Client: My target is a Crp/Fnr family transcriptional regulator from Gammaproteobacteria. What surface does my 63-residue minibinder cover?

Target sequence: MRLASKEPGSREARRLLDIFERLDEADRRTLLRFAEFLAQSTGAEASVPEARAVPEPKPIPRPPDESVVKAIRRLSDTYFMLDKEPLLNETSSLMAQHVMQGRAAAEVIDELERLFREAYERLLAQGP

Starting binder: SPEKDRILQEYLNQAIQLIEEGASPERIELAFQYVELFIDMFMDPESPEARRTLRIVARLRAQ

Co-folded model of the target and the binder:
Amino acid sequence: MRLASKEPGSREARRLLDIFERLDEADRRTLLRFAEFLAQSTGAEASVPEARAVPEPKPIPRPPDESVVKAIRRLSDTYFMLDKEPLLNETSSLMAQHVMQGRAAAEVIDELERLFREAYERLLAQGP
Amino acid sequence: SPEKDRILQEYLNQAIQLIEEGASPERIELAFQYVELFIDMFMDPESPEARRTLRIVARLRAQ
Repeated sequence: MRLASKEPGSREARRLLDIFERLDEADRRTLLRFAEFLAQSTGAEASVPEARAVPEPKPIPRPPDESVVKAIRRLSDTYFMLDKEPLLNETSSLMAQHVMQGRAAAEVIDELERLFREAYERLLAQGP
Repeated sequence: SPEKDRILQEYLNQAIQLIEEGASPERIELAFQYVELFIDMFMDPESPEARRTLRIVARLRAQ
């Protein structure tokens, strides 16, 4: 076992890195965003990284027995970075299938999730 | 936009059709919620067509 440094800041930094390396990808991103927020809040020189990357979808879990209305609002929040204009016709068609044709809510929600995910994947595939 | 105005009008017409057919109050309310959701997602809520349509929905609900 390697002896730990006696300097307080070095020990805290090692502990933070050890925790970070145990986290999964989603939790690592969350930790980094919080650390960046705190660094800006304490008055540290804000080196804003160039924000060229597409933001990640929010990790909002799908509730059981969800309504189509709630699902569309949830997916809009999950995929907040999307321009929804290209989804206009397909979203409208799926909504009409539920209300007018009686298609099951769960089936319509499955299609909506695929539609939003595919739009996000298309956004990721765009070059700078 | 003309495309959004057309689709919004289709949703309003669908709600009216359900009322005329005597559909359940729950299904009629779902159709109203879809009109409102479409405006939320795809339209400027201050646009003339969005405002007009929301006024019509409010009147239909009051009946």

Consultant: It covers a mostly helical, largely nonpolar face. The target's Val68, Val69, Ile72, Leu88, Met95, Val99 and Met100 lie among polar residues such as Arg73, Glu85 and Ser92, and the binder lays its first two helices across them. Any residue numbered above 63 here is the target's. Each effect rests on how a modelled interface is rated, so structures and outcomes alike are computed rather than measured.

Client: What does Arg27→Val do in the binder's second helix?

Consultant: It is predicted to be deleterious. Arg27 hydrogen-bonds to the target backbone at Val99 and Met100, whereas valine only grazes Val99. A short nonpolar side chain cannot donate those bonds, which probably explains the loss. The starting design remains the baseline, the best design so far, on which each new mutant is built.

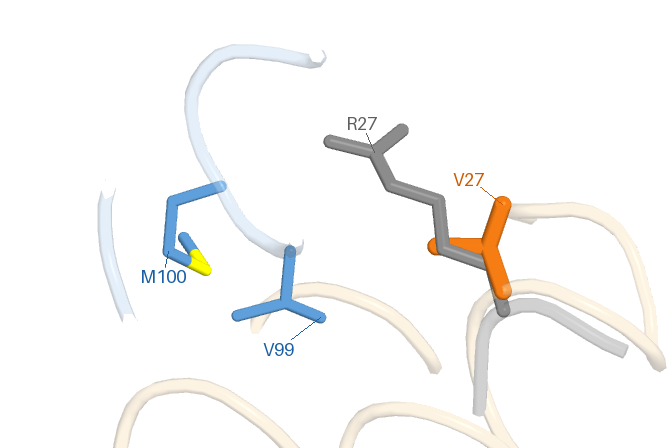
Arg27→Val beside target Val99 and Met100, with the old side chain gray, the new one orange and target residues blue. Only one of the repeated predictions is pictured each time, with dashes for its possible hydrogen bonds; a bond that most other predictions lack is treated as absent in the text.

Client: How about Leu18→Glu in the first helix with Tyr34→Glu in the second?

Consultant: That mutant is predicted to be strongly deleterious. Leu18 rests against target Met100, while Tyr34 spans Val68, Val69, Met95, His98 and Val99. Glu18 finds no lasting partner, and Glu34 keeps only Val69. The binder shifts, losing its Lys4 salt bridge, Ile7 packing and Tyr11 hydrogen bond. Charges probably suit this nonpolar patch poorly, though neither swap can be blamed alone.

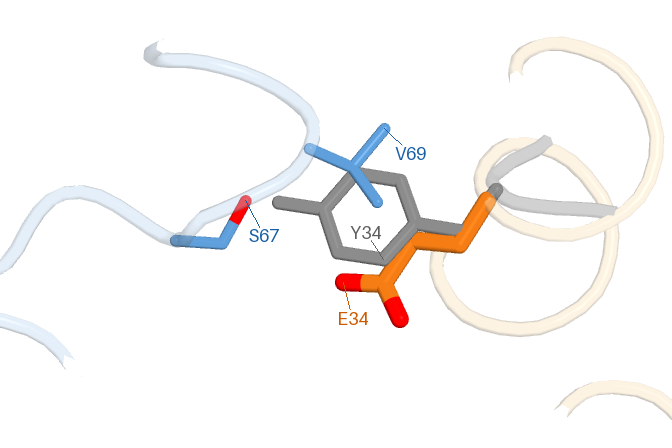
Tyr34→Glu near target Ser67 and Val69, with the old binder laid onto the new pose.

Client: And Gln14→Leu with Gln17→Asn, both in the first helix?

Consultant: The prediction is deleterious. Leu14 adds target Val99 to the Met100 contact that glutamine makes, while the shorter Asn17 gives up a faint touch on Met100. The extra nonpolar packing brings no net gain, and the contacts do not clearly say why.

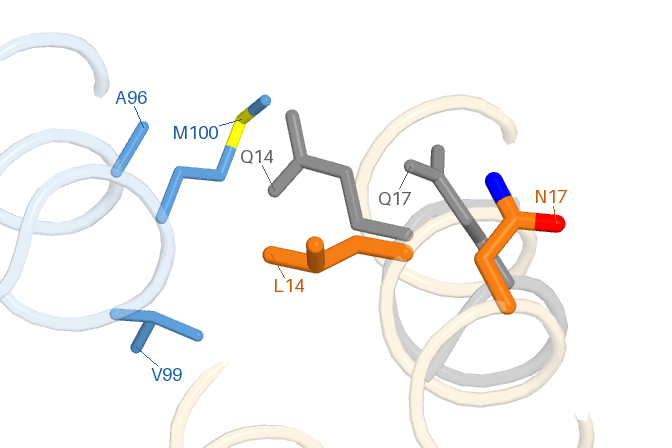
Gln14→Leu and Gln17→Asn with target Ala96, Val99 and Met100.

Client: What happens with Leu30→Lys and Leu37→Tyr in the second helix?

Consultant: Together they are predicted to be strongly deleterious. In the baseline, Leu30 meets target Val99, and Leu37 nestles against Val69, Ile72 and Arg73. The mutant cannot be placed reliably on the target, so its contacts are unknown. An added charge or a bulky ring could disturb that packing, but this is conjecture.

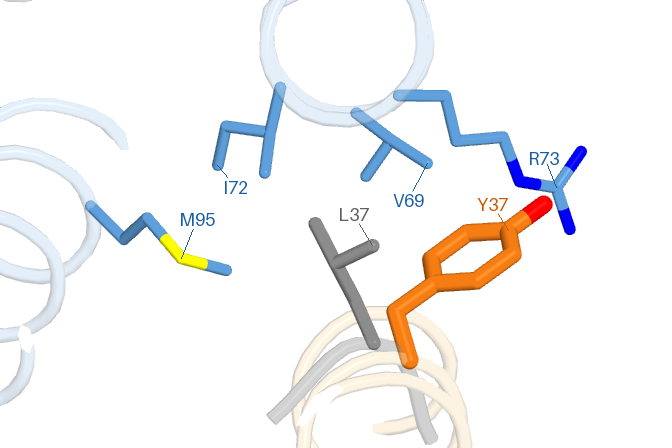
Leu37→Tyr with target Val69, Ile72, Arg73 and Met95.

Client: What about Lys4→Tyr in the first helix plus Phe42→Val in the second?

Consultant: This pair is predicted to be deleterious. Tyr4 lies against target Glu85 and Leu88 but cannot replace lysine's salt bridge to Glu85. Phe42 reaches Lys84, Leu88 and Thr91, while the smaller valine reaches only Leu88. Elsewhere, binder Gln17 gains packing with Met100, and Tyr11 loses its hydrogen bond to the Ser92 backbone. Either the missing charge or the missing ring could be responsible.

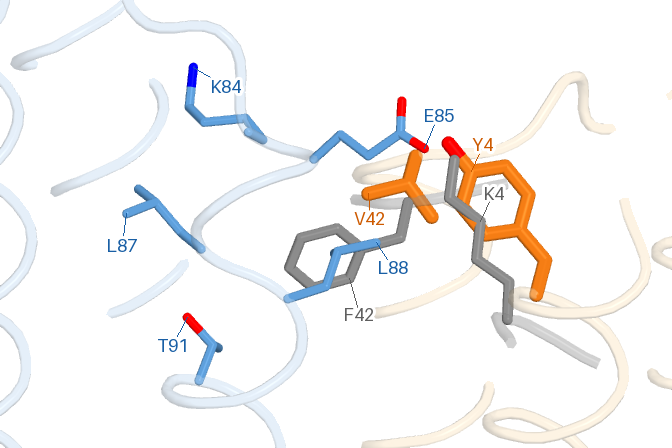
Phe42→Val and Lys4→Tyr with target Lys84, Glu85, Leu87, Leu88 and Thr91.

Client: What does Gln14→Asn do alone?

Consultant: It is predicted to be beneficial, and this mutant becomes the baseline. Asparagine keeps the amide on a side chain one carbon shorter and still contacts target Met100. Binder Met41 also picks up Lys84. The shorter amide may let the helices settle more comfortably, though the local contacts show no clear cause.

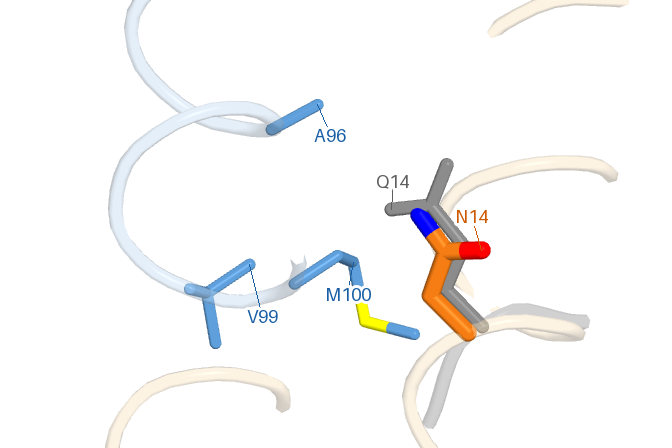
Gln14→Asn beside target Ala96, Val99 and Met100.

Client: With Asn14 carried forward, how does Glu49→Lys in the third helix fare?

Consultant: The charge reversal is predicted to be neutral. Neither side chain keeps contact with the target. The salt bridge from binder Asp40 to target Arg73 disappears without evident cost, hinting that it is dispensable. The baseline keeps Glu49.

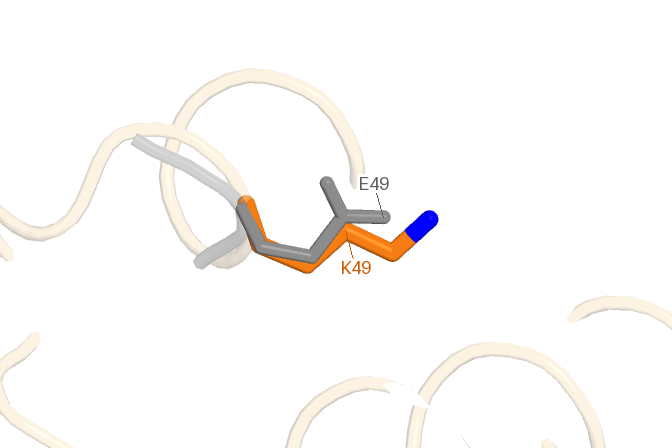
Glu49→Lys, with no target residue close enough to be drawn.

Client: And Arg55→Ala in the same helix?

Consultant: Neutral is the prediction here too, so the swap is not kept. Position 55 is off the interface with either residue. Binder Glu3 loses its packing with target Leu88 and its hydrogen bond to Asn89, apparently with little consequence.

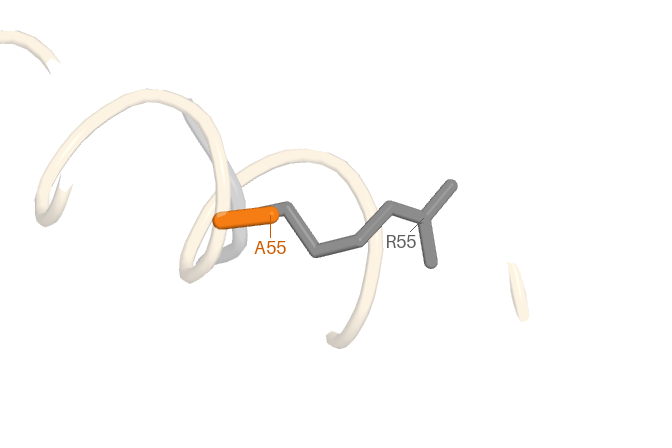
Arg55→Ala, with no target residue near enough to show.

Client: What comes of Lys4→Asp?

Consultant: It is predicted to be strongly deleterious. In this baseline, Lys4 pairs with target Glu85 and leans on Leu88. Aspartate instead puts a negative charge beside Glu85, probably turning attraction into repulsion. Binder Leu37 also loses a contact with Met95.

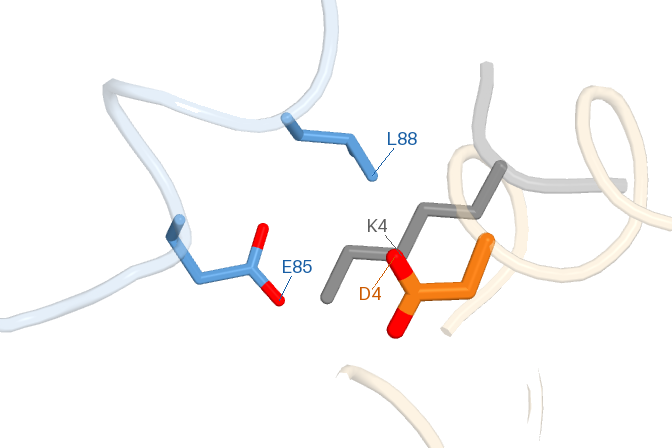
Lys4→Asp beside target Glu85 and Leu88.

Client: How does Phe38→Met fare in the second helix?

Consultant: Its predicted effect is neutral. Phe38 touches target Leu88 and Ser92, and methionine keeps both while adding Met95. Binder Tyr11 gains a hydrogen bond to the Ala96 backbone as well. A flexible nonpolar chain seems able to stand in for the ring, but the added contacts bring no advantage, and Phe38 stays.

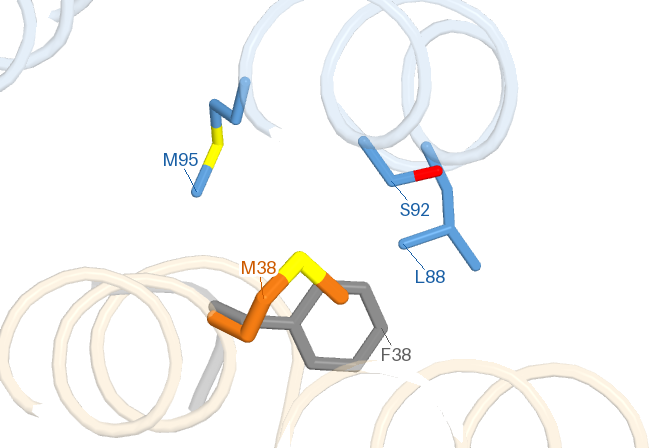
Phe38→Met with target Leu88, Ser92 and Met95.

Client: What if Asn14→Ile comes with Arg27→Met?

Consultant: The combination is predicted to be strongly deleterious. Ile14 still meets target Met100, but Met27 leaves the interface, giving up arginine's bonds to the Val99 and Met100 backbone. Binder Leu37 also loses Met95. This agrees with the valine mutant at position 27, although the branched isoleucine may share the blame.

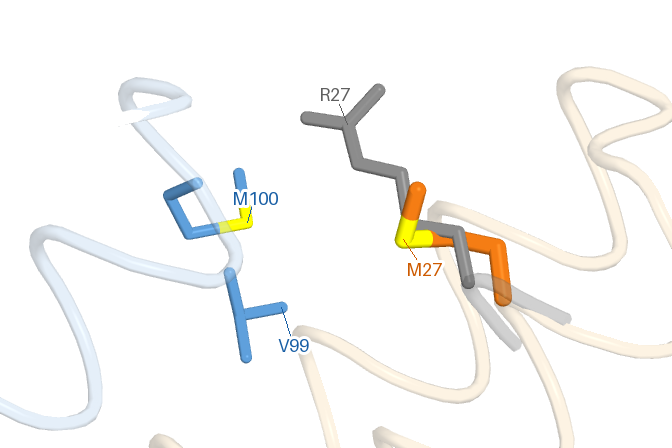
Arg27→Met beside target Val99 and Met100.

Client: And Gln17→Leu?

Consultant: That swap is predicted to be neutral. Glutamine and leucine both just brush target Met100, so a more nonpolar side chain probably has little to bury here. Gln17 remains.

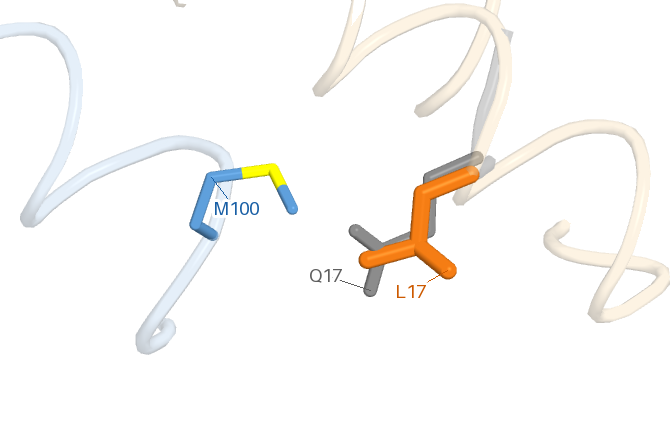
Gln17→Leu near target Met100.

Client: What about Asn14→Ala?

Consultant: The prediction is strongly deleterious. Alanine contacts target Met100 as asparagine does, so the contacts do not explain the drop. Since glutamine also trails asparagine, both the amide and its reach may matter.

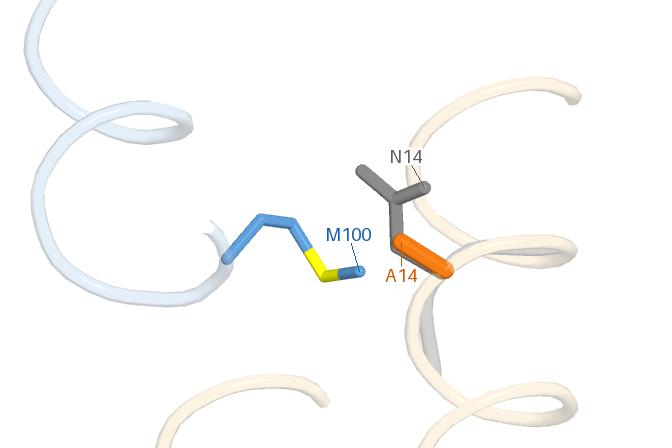
Asn14→Ala beside target Met100.

Client: How does Lys4→Met compare with the baseline?

Consultant: It is predicted to be deleterious. Methionine has a similar length and touches target Glu85, but the salt bridge and Leu88 contact are gone. Binder Leu37 loses Met95 and Phe42 loses Thr91, while Tyr11 gains a hydrogen bond to Ser92. Removing the positive charge costs less than reversing it, which suggests that charge matters at this position.

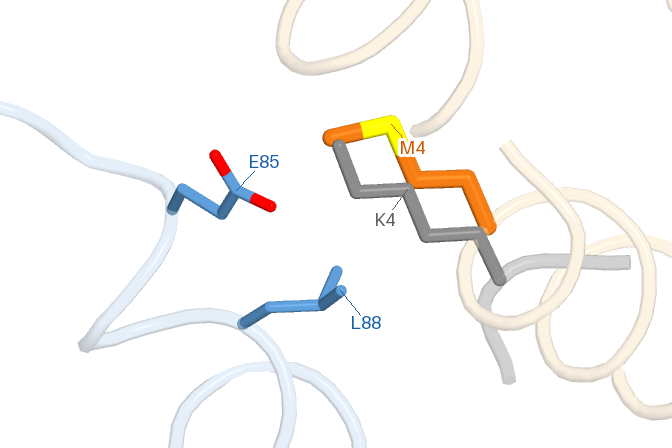
Lys4→Met with target Glu85 and Leu88.

Client: What about Tyr11→His in the first helix with Met41→Leu in the second?

Consultant: This mutant is predicted to be strongly beneficial, and both swaps enter the baseline. His11 keeps tyrosine's packing against target Ser92 and Met95, but hydrogen-bonds to the Ser92 side chain instead of its backbone. Leu41 keeps Ile72 while dropping methionine's contacts with Lys84 and Thr91. Binder Gln17 settles against Met100, and Glu3 leaves Leu88. The smaller ring may fit better, or the less flexible leucine may be easier to hold in place, but neither swap is seen alone.

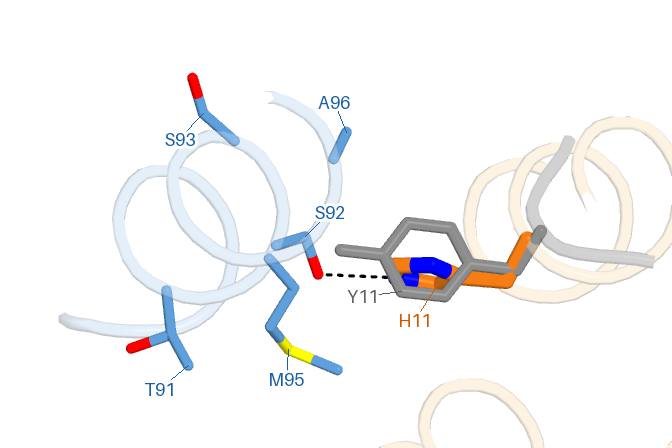
Tyr11→His with target Thr91, Ser92, Ser93, Met95 and Ala96.

Client: On that baseline, what does Glu3→Asn do near the start of the first helix?

Consultant: A neutral effect is predicted. Glu3 hydrogen-bonds to target Asn89, while Asn3 only skims Leu88 and Asn89. That bond seems to add little, perhaps because water competes for it. Glu3 stays.

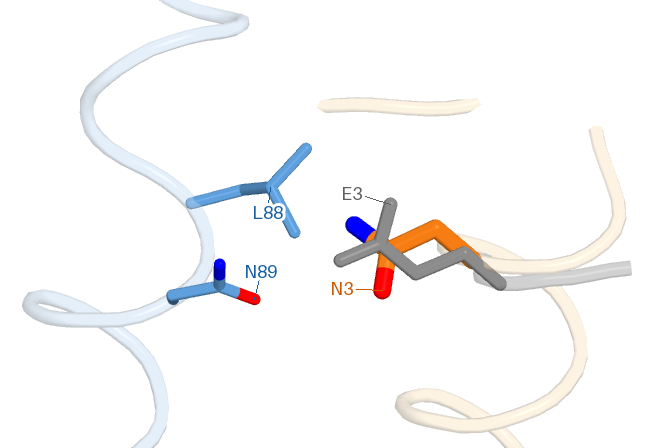
Glu3→Asn near target Leu88 and Asn89.

Client: And Leu30→Lys by itself?

Consultant: It is predicted to be deleterious. Lysine trades leucine's packing against target Val99 for a hydrogen bond to His98, and binder Tyr34 loses its own His98 contact. The new polar bond apparently does not repay the lost packing, so Leu30 is retained.

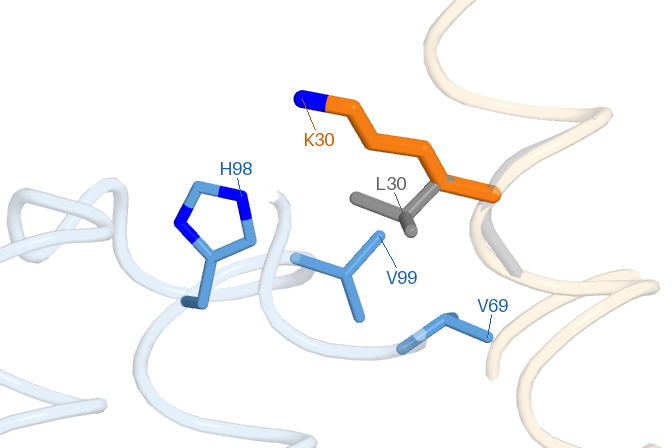
Leu30→Lys with target Val69, His98 and Val99.

Client: Which design is best overall?

Consultant: The one carrying Tyr11→His, Gln14→Asn and Met41→Leu. Together these swaps are predicted to be strongly beneficial relative to the start, and the interface is modelled with confidence, though real binding is unknown.

Final binder: SPEKDRILQEHLNNAIQLIEEGASPERIELAFQYVELFIDLFMDPESPEARRTLRIVARLRAQ

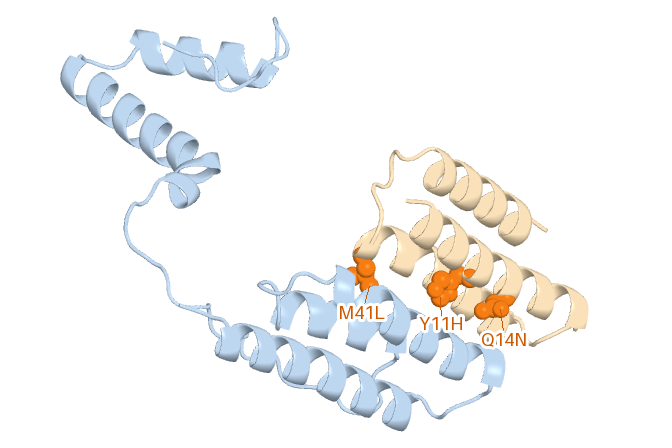
The whole final complex, with the target pale blue, the binder pale orange and the side chains that differ from the start as orange spheres.

Client: So what does this target want from a binder?

Consultant: The predictions favor nonpolar packing bordered by well-placed polar groups. On the binder's second helix, that means aromatic Tyr34 across the patch around target Met95, Leu30 against Val99, Leu37 and Leu41 against Ile72, and Phe42 by Leu88, with phenylalanine or methionine at position 38. The first helix adds Ile7 against Leu88 and Leu18 against Met100. Of these, only positions 30 and 38 are changed singly, so the others are less certain.

Among polar residues, they favor a positive Lys4 opposite target Glu85, Arg27 donating hydrogen bonds to the Val99 and Met100 backbone, and the short amide of Asn14 beside Met100. His11 at Ser92 is favored in company with Leu41. Binder positions 3, 17, 49 and 55 tolerate their single swaps.

They disfavor a negative charge facing Glu85, charged replacements for the nonpolar packing residues, and nonpolar replacements at binder positions 4, 14 and 27.